# Substitutions in a nanobody against a bacterial peroxiredoxin

The target is a bacterial thioredoxin-dependent peroxiredoxin.

Target sequence: MPSESSPHPSQGDTAPDFTLPRDGGAQVNLSDYAGRSVVLYFYPRDDTPGCTTEALDFTAAAGDFAAAGAVVLGVSKDPVAKHDKFVAKRELGIALLSDEHGDVCERYGVWAEKQMYGKTYFGIQRTTFLIGPGGKIAQVWHKVKVPGHVDAVLAAAVAL

Starting nanobody, numbered sequentially along the chain: QVQLQESGGGLVQPGGSLRLSCAASGFTISSYIMSWVRQAPGEGREWVSDIRIKYGLTFYADSVKGRFTIARDNVKNTLYLLMDSLKSDDTAVYYCARAEDADEIDEGSPDVHWGQGTQVTVSS

Here is the predicted structure of the unmutated complex.
């Protein structure tokens, strides 16, 4: 495994707490979800092909996640205004959190050096954390490939 | 054996239109992410458009948005790129590509299957 970055939090760790604005501008605290499971997924950028597919897969499954006692939160470095447009354009049914001015991506270990056609840059490695009702990380998916991913996360959430 | 064969390129005046085709064999195009990627002389590859398996989604680079349309014909197993309002900046070799995940195109993964390309030249 040649990846240089490991997510800082591991299975069994307490998920780092945070407060971030969501689409619509309201503040979201991770601790507001005590007693519920949280699917916290990090994605590179709003309204790109992979990120749109992932958000729509989560939206399609939002009712099933809710039935399992889970809420789905997406995180990127896009500003709230971009999240607003993305949610409206794609009719997303999940909350999108803006880490534009925060350090949540860094604290979760998902802000990493990436390559595109031999050039390097920093960006979000597509990563999903399943956080149990007690605030501990139950499972982490690193370097996510979108096909089949949401189904796998849902199965894990159901099994908690 | 997976094969992708592009056609329909050529010389066209600015403001003109072309339709590129990508005939696929060895797989069913509706089961994969299908993309158009172009390479202008002396430049790196630039993603142009893709069409997704789920949700009927199509995506376009900002440079072509509103002018290009990606489509597929599942009966003919053929991917299309309809190009309108062509500009000199659109001059490039256009490649059809098959990927299993969107990140593979952006990352330059060797798992992406490429056609041989078709030349589009927009000359005033």
């Amino acid at each position: 495994m040649p990846s240089e970055s490991s997510p800082h939090p591991s299975q069994g760790d307490t998920a780092p707490d945070f407060t971030l604005p969501r689409d619509g501008g309201a503040q979201v605290n991770l601790s507001d979800y005590a007693g519920r499971s949280v699917v916290l997924y990090f994605y590179p950028r709003d309204d790109t092909p992979g990120c749109t597919t992932e958000a729509l897969d989560f939206t399609a499954a939002a009712g099933d996640f809710a039935a399992a006692g889970a809420v789905v939160l997406g995180v990127s470095k896009d500003p709230v205004a971009k999240h607003d447009k993305f949610v409206a354009k794609r009719e997303l049914g999940i909350a999108l959190l803006s880490d534009e001015h925060g350090d949540v991506c860094e604290r979760y270990g998902v802000w990493a050096e990436k390559q595109m056609y031999g050039k390097t840059y920093f960006g979000i490695q597509r990563t999903t954390f399943l956080i149990g009702p007690g605030g501990k990380i139950a499972q982490v998916w690193h370097k996510v490939k979108v096909p089949g991913h949401v189904d796998a996360v849902l199965a894990a959430a159901v099994a908690l | 054996q997976v094969q992708l064969q592009e056609s329909g390129g050529g010389l066209v005046q600015p403001g003109g239109s072309l339709r590129l085709s990508c005939a696929a064999s060895g797989f069913t195009i509706s089961s994969y992410i299908m993309s158009w990627v172009r390479q202008a002389p002396g430049e790196g590859r630039e993603w142009v458009s893709d069409i997704r398996i789920k949700y009927g989604l199509t995506f376009y680079a900002d440079s072509v948005k509103g002018r290009f349309t990606i489509a597929r014909d599942n009966v003919k197993n053929t991917l299309y790129l309809l190009m309108d309002s062509l500009k000199s900046d659109d001059t490039a070799v256009y490649y059809c590509a098959r990927a299993e995940d969107a990140d593979e195109i952006d990352e330059g993964s060797p798992d992406v299957h490429w056609g041989q390309g078709t030349q589009v030249t927009v000359s005033s």

Every structure and every effect on binding described here is a computed prediction, not a measurement.

## Trial 1: F59L

Problem: Can a smaller hydrophobic residue replace the aromatic F59 in the binder's CDR2?

Solution: F59L ranks worse than the starting design. F59 lies against target T48, P49 and T52, and leucine may cover this patch less well, though the variant cannot be placed reliably.

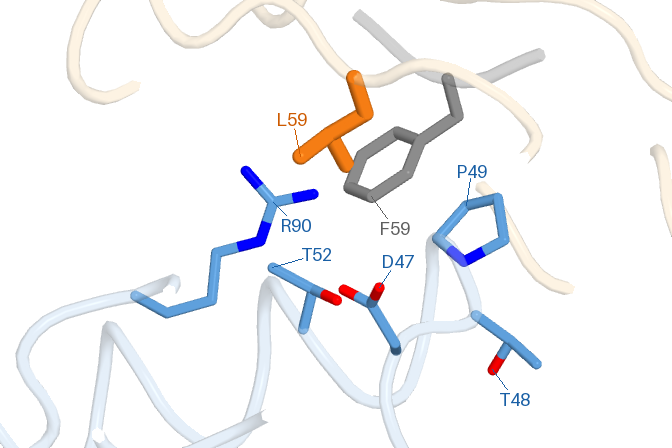
F59L near target D47, T48, P49, T52 and R90, with the old side chain gray, the new one orange and target residues blue. Here and below, any dashes link polar atoms that lie close in one sampled model; the discussion ignores those that don't recur across predictions.

## Trial 2: E100D

Problem: What happens when E100D shortens an acidic side chain in CDR3?

Solution: The substitution is predicted to be harmful. E100 only grazes target P147 and the variant's pose is uncertain, so the contacts offer no explanation.

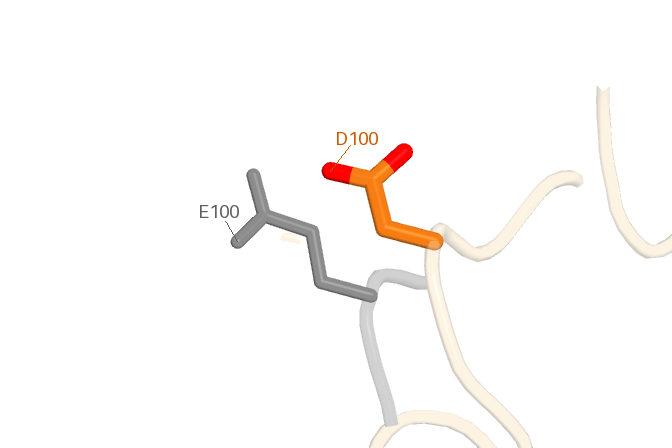
E100D, with no target residue close enough to draw.

## Trial 3: G108L

Problem: How does the starting design respond when G108L adds a side chain in CDR3?

Solution: It ranks worse. G108 brushes target Y117, but without a dependable model of the new complex, leucine's effect on that contact is unknown.

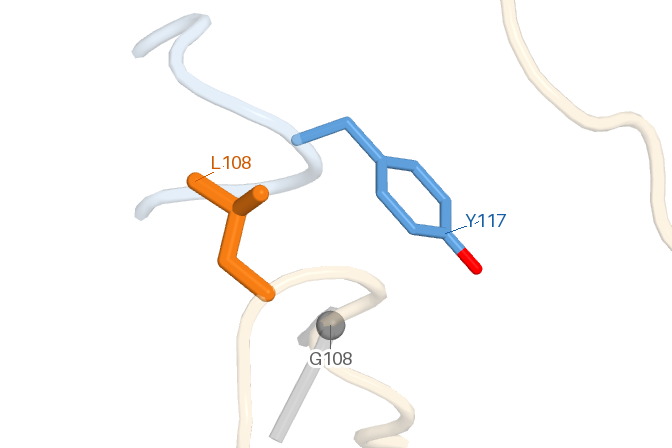
G108L laid onto the earlier pose, beside target Y117.

## Trial 4: K54Y+L57Q+I105A

Problem: What follows from removing a charge and adding an amide in CDR2 while trimming I105 in CDR3?

Solution: K54Y+L57Q+I105A is computed to be highly unfavorable. Beforehand, binder K54 forms a salt bridge with target D57, binder L57 rests on target L56, and the binder's I105 backbone hydrogen-bonds to target Y117. Tyrosine cannot keep the salt bridge, but no clear pose emerges and the blame cannot be divided.

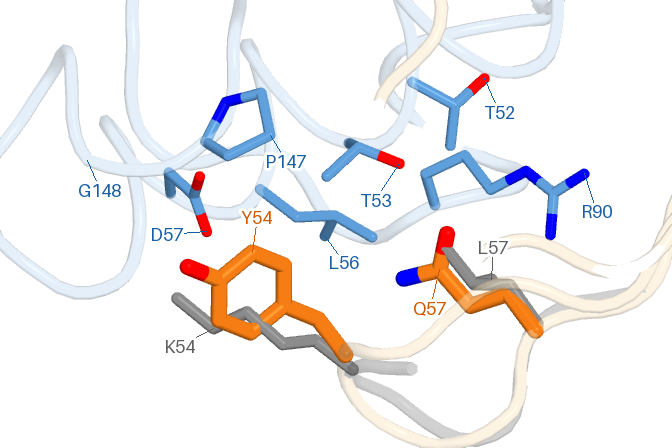
K54Y+L57Q laid onto the earlier pose, near target T52, T53, L56 and D57.

## Trial 5: Y55N+L57Y+D101Q

Problem: Suppose CDR2's tyrosine moves two positions along and CDR3 loses a charge. What changes?

Solution: Y55N+L57Y+D101Q ranks far worse. Binder Y55 packs against and hydrogen-bonds to target L56 and D57, with binder L57 alongside. Binder D101 lies against target K145 and P147 and hydrogen-bonds to the V146 backbone. Either attachment may be disrupted, although the new geometry is unresolved.

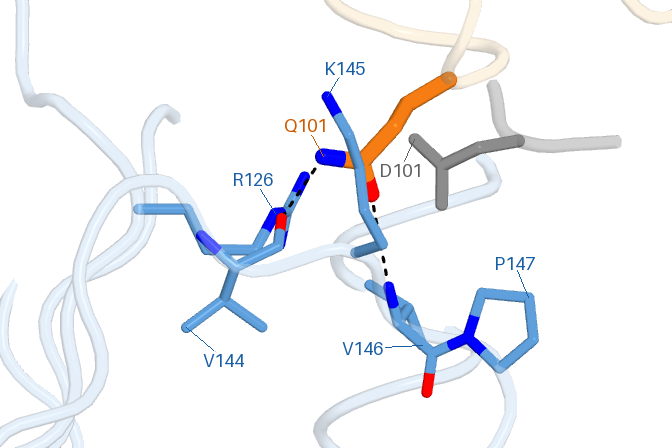
D101Q among target R126, V144, K145, V146 and P147.

## Trial 6: L57F+F59D+D106L

Problem: What if CDR2 takes a ring at 57 and an acid at 59, while CDR3 takes leucine at 106?

Solution: L57F+F59D+D106L is expected to hurt greatly. The original residues meet target L56, the T48/P49/T52 patch and M116, respectively. Burying a charge against target P49 would plausibly be costly, but there is no trustworthy pose to confirm this.

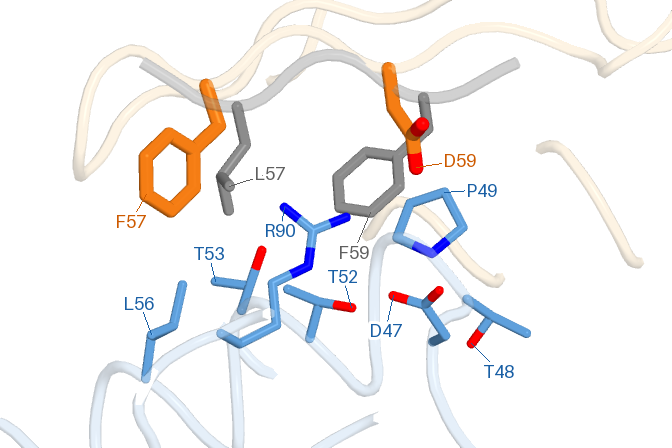
L57F+F59D near target T48, P49, T52 and L56.

## Trial 7: D106R

Problem: What does reversing a CDR3 charge with D106R do?

Solution: The variant ranks far better and becomes the running best. D106 sits against target M116, whereas R106 only skims M116 and Y117. Elsewhere, binder A102 gains contact with target P49. Arginine's own light contacts hardly explain so large a gain; it may act through the shape or net charge of this very acidic loop.

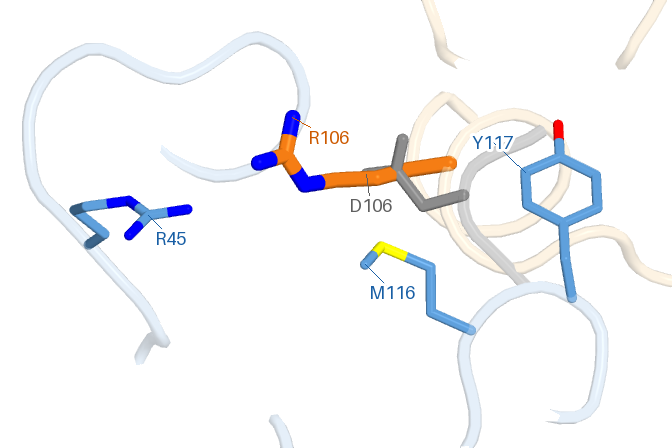
D106R beside target R45, M116 and Y117.

## Trial 8: Y55F+D101Y+R106I

Problem: With R106 now in place, how do less polar side chains fare in CDR2 and CDR3?

Solution: Y55F+D101Y+R106I is predicted to be very harmful. It removes the hydroxyl of binder Y55, which hydrogen-bonds to target L56 and D57, replaces the aspartate bonded to target V146, and gives up the new arginine. Any of these could matter, and the complex cannot be modelled with confidence.

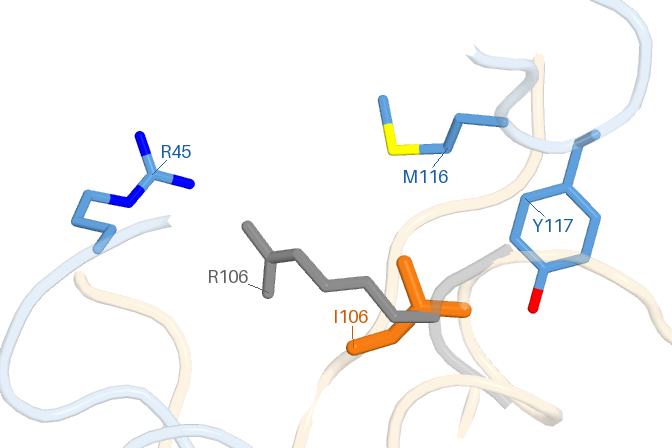
R106I laid onto the earlier pose, near target R45, M116 and Y117.

## Trial 9: R52D+R106D+G108L

Problem: What happens when an arginine in each of CDR2 and CDR3 becomes aspartate, alongside leucine at 108?

Solution: R52D+R106D+G108L ranks far worse. Binder position 52 keeps a hydrogen bond to target T53, D106 grazes target Q115 and Y117, and L108 finds no steady partner. The pose shifts: despite some new packing, binder W47 leaves target P49, and binder D101 loses its hold on target K145 and V146. Undoing the helpful D106R probably contributes.

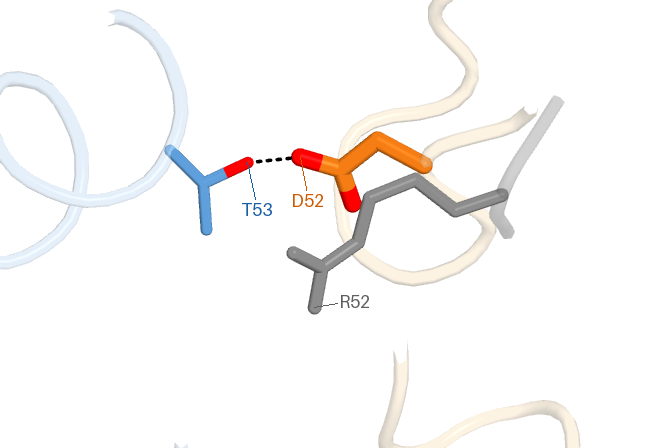
R52D beside target T53.

## Trial 10: K54R+Y55I+L57K

Problem: How does a more positive, less aromatic CDR2 compare with the running best?

Solution: K54R+Y55I+L57K is computed to be strongly unfavorable. Arginine could in principle keep the salt bridge to target D57, but isoleucine lacks the ring and hydroxyl of binder Y55, and lysine brings a charge where binder L57 now meets target T52. These remain suspects, since the variant has no reliable placement.

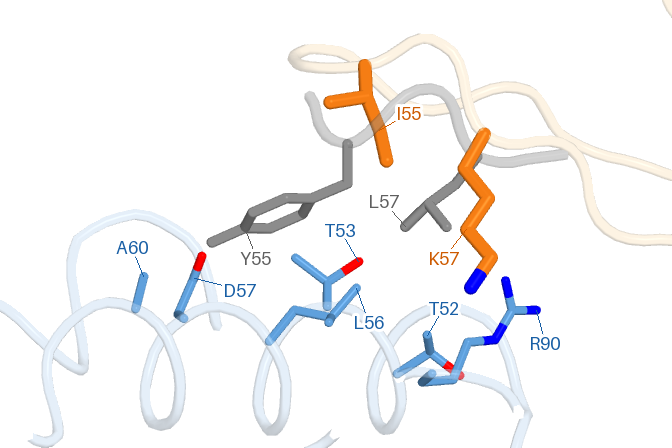
Y55I+L57K laid onto the earlier pose, near target T52, L56, D57 and R90.

## Trial 11: D103N

Problem: Does it matter if D103N turns a CDR3 acid into its amide?

Solution: The substitution is expected to hurt severely. Binder D103 forms a salt bridge with target R126. Asparagine has nearly the same shape but is neutral, which suggests that the charge is what counts, even though the new pose is uncertain.

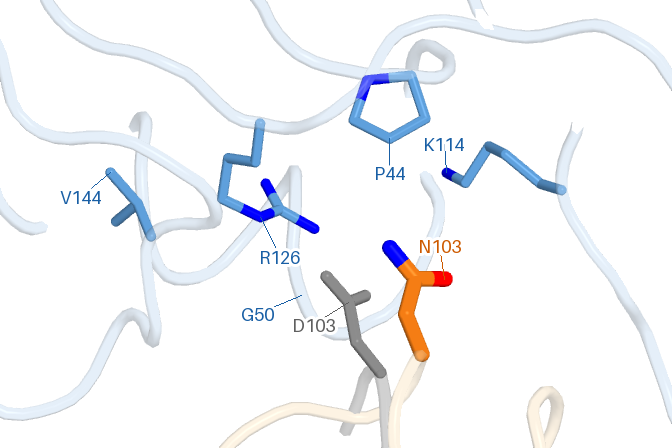
D103N near target P44, G50, K114, R126 and V144.

## Trial 12: L57M

Problem: Is flexible methionine interchangeable with branched leucine at CDR2 position 57?

Solution: L57M ranks worse. Leucine contacts target T52, while methionine reaches both T52 and L56. The wider contact does not explain the result; restraining a more flexible side chain may carry a cost.

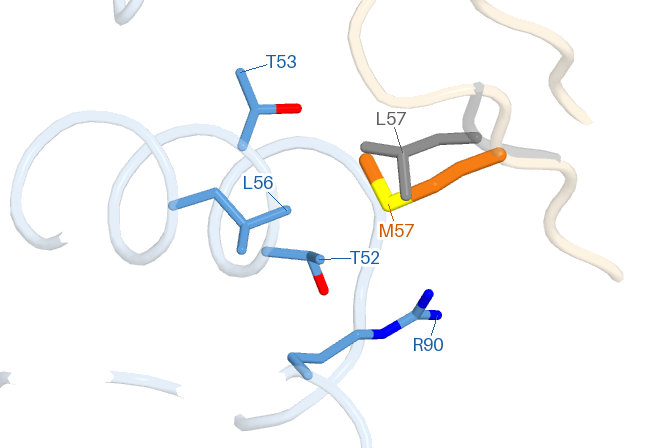
L57M beside target T52, T53, L56 and R90.

## Trial 13: T28S

Problem: What is the effect of removing a methyl group from CDR1 with T28S?

Solution: It is predicted to be harmless, ranking about the same. Neither residue keeps contact with the target, and the running best still carries only D106R.

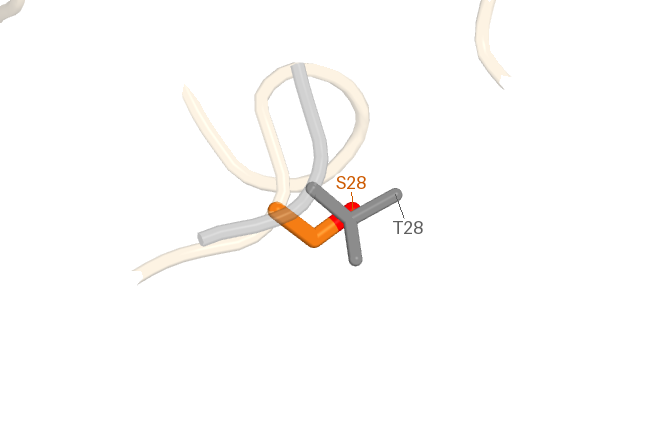
T28S, with no target residue near enough to show.

## Trial 14: T28S+I33W+R52D

Problem: What if T28S comes with a large CDR1 ring and a CDR2 charge reversal?

Solution: T28S+I33W+R52D is computed to be favorable, and all three are carried forward. Binder I33 has no steady partner, but W33 reaches target P49. Binder position 52 trades its hydrogen bond to target T53 for a light touch, while binder Y55 gains packing on T53 and loses its bond to the target's L56 backbone.

Aromatic rings pair well with proline, making W33 a plausible contributor. T28S alone is neutral, but the effects of I33W and R52D cannot be separated.

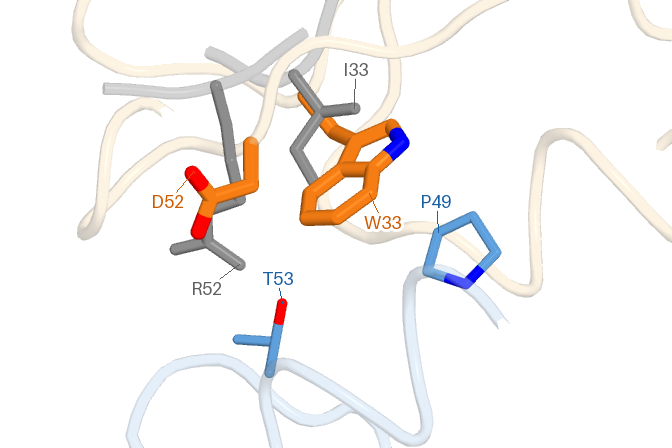
I33W+R52D beside target P49 and T53.

## Trial 15: F59W+E100V+E107M

Problem: How does the new running best take a larger CDR2 ring and hydrophobic replacements for two CDR3 glutamates?

Solution: With F59W+E100V+E107M, it ranks worse. W59 adds target T48 to its contacts, and V100 settles against target P147. However, the backbone hydrogen bond between binder E107 and target Y117 gives way to glancing contacts, and binder W114 also leaves Y117. Those losses may outweigh the added packing.

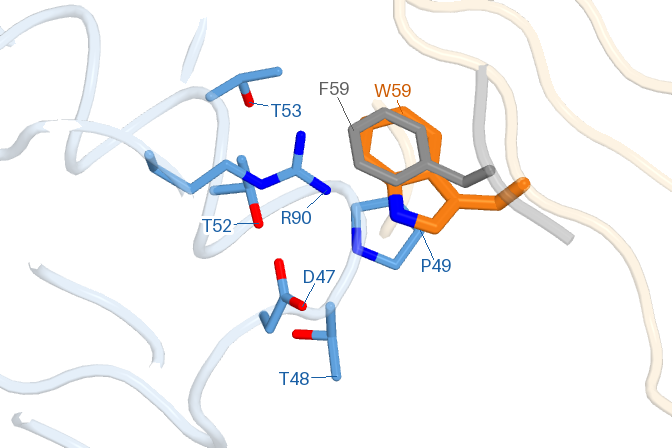
F59W near target T48, P49, T52 and T53.

## Trial 16: D52G+E107L+G108A

Problem: What comes of deleting a CDR2 side chain while making CDR3 more hydrophobic?

Solution: D52G+E107L+G108A is expected to hurt. Binder positions 52 and 108 lose their faint contacts with target T53 and Y117. L107 lies against target M116 but lacks the backbone bond to Y117, and binder W114 again pulls away. Binder L57 gains packing, while binder Y55 leaves target T53. No single cause is isolated.

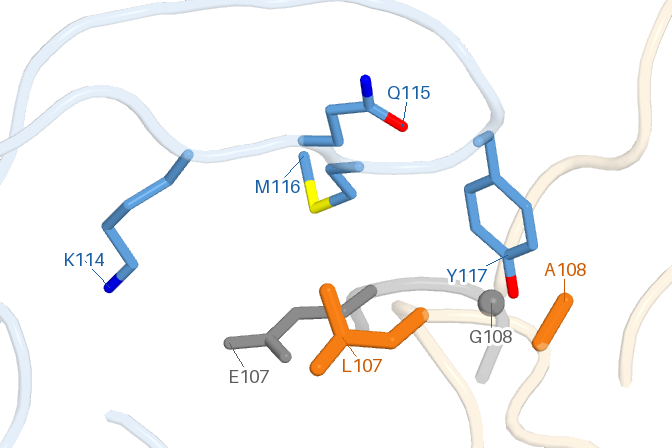
E107L+G108A beside target K114, Q115, M116 and Y117.

## Trial 17: S30R

Problem: Does a long, positive side chain at CDR1 position 30 make a difference?

Solution: S30R ranks about the same and is not kept. Neither serine nor arginine steadily engages the target.

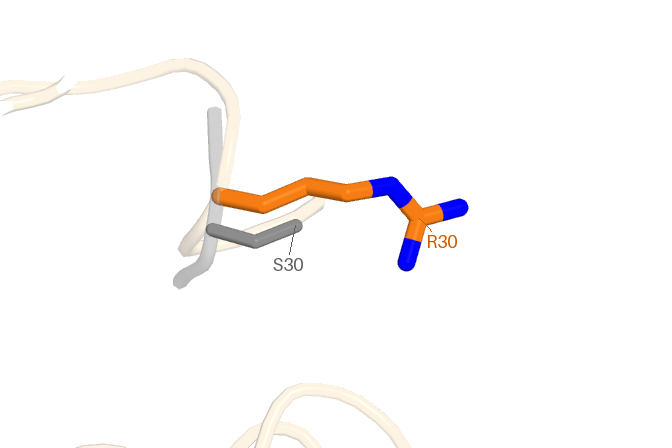
S30R, with no target residue within drawing range.

## Trial 18: I53H+E104D+G108L

Problem: What happens when histidine enters CDR2 while CDR3 takes a shorter acid and leucine at 108?

Solution: I53H+E104D+G108L is predicted to be helpful and becomes the running best. H53 gives up a slight contact with target P147, D104 preserves the salt bridge to target K145, and L108 packs against target Y117, which glycine only brushes. Binder W47 also joins Y117, while binder I105 and E107 lose their backbone bonds to it and W114 moves off. Binder D52 and R106 settle onto target T53 and M116, respectively.

G108L alone ranks worse in the starting design, so any benefit from it apparently depends on the surrounding substitutions.

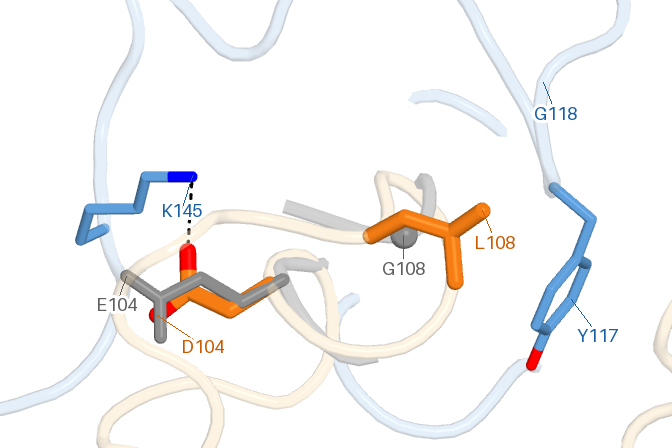
E104D+G108L near target Y117, G118 and K145.

## The overall best design

The best design carries T28S+I33W+R52D+I53H+E104D+D106R+G108L. It ranks far better than the start, and its interface is predicted with confidence.

Final sequence: QVQLQESGGGLVQPGGSLRLSCAASGFSISSYWMSWVRQAPGEGREWVSDIDHKYGLTFYADSVKGRFTIARDNVKNTLYLLMDSLKSDDTAVYYCARAEDADDIRELSPDVHWGQGTQVTVSS

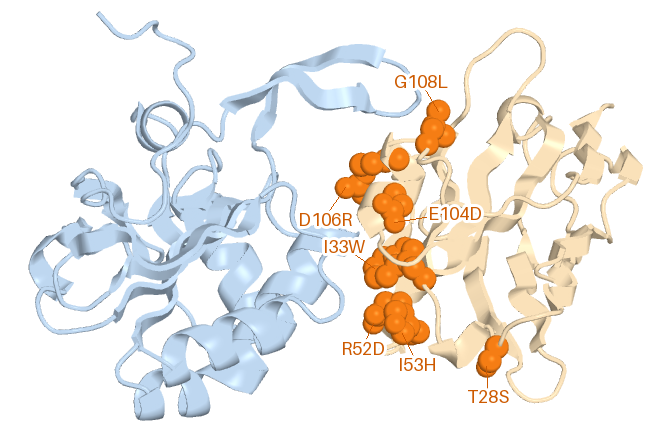
The final complex, with the target pale blue, the binder pale orange and side chains that differ from the start as orange spheres.

## What this target wants from a binder

Around target P49, T52 and T53, the predictions favor aromatic cover, supplied by binder W33, W47 and F59. At target L56 and D57, they favor keeping binder Y55 for packing and hydrogen bonds, with a positive K54 opposite D57. Leucine remains preferred at binder position 57.

The target's basic residues call for acids in CDR3. Binder D103 pairs with target R126, binder D104 and E107 pair with target K145, and binder D101 holds the target's K145–P147 stretch. Position 106 is the exception: facing target M116 and Y117, arginine is strongly favored over aspartate, even though it ends up near the like charge of target R126. Binder R45, W47 and, in this setting, L108 complete the packing around target Y117.

The predictions argue against neutralizing binder D103, shrinking F59 or shortening E100, and every combination that replaces K54, Y55, D101 or E107 ranks lower. The substitutions tried at binder positions 28 and 30 change little on their own, and extra hydrophobic contact does not by itself ensure better predicted binding.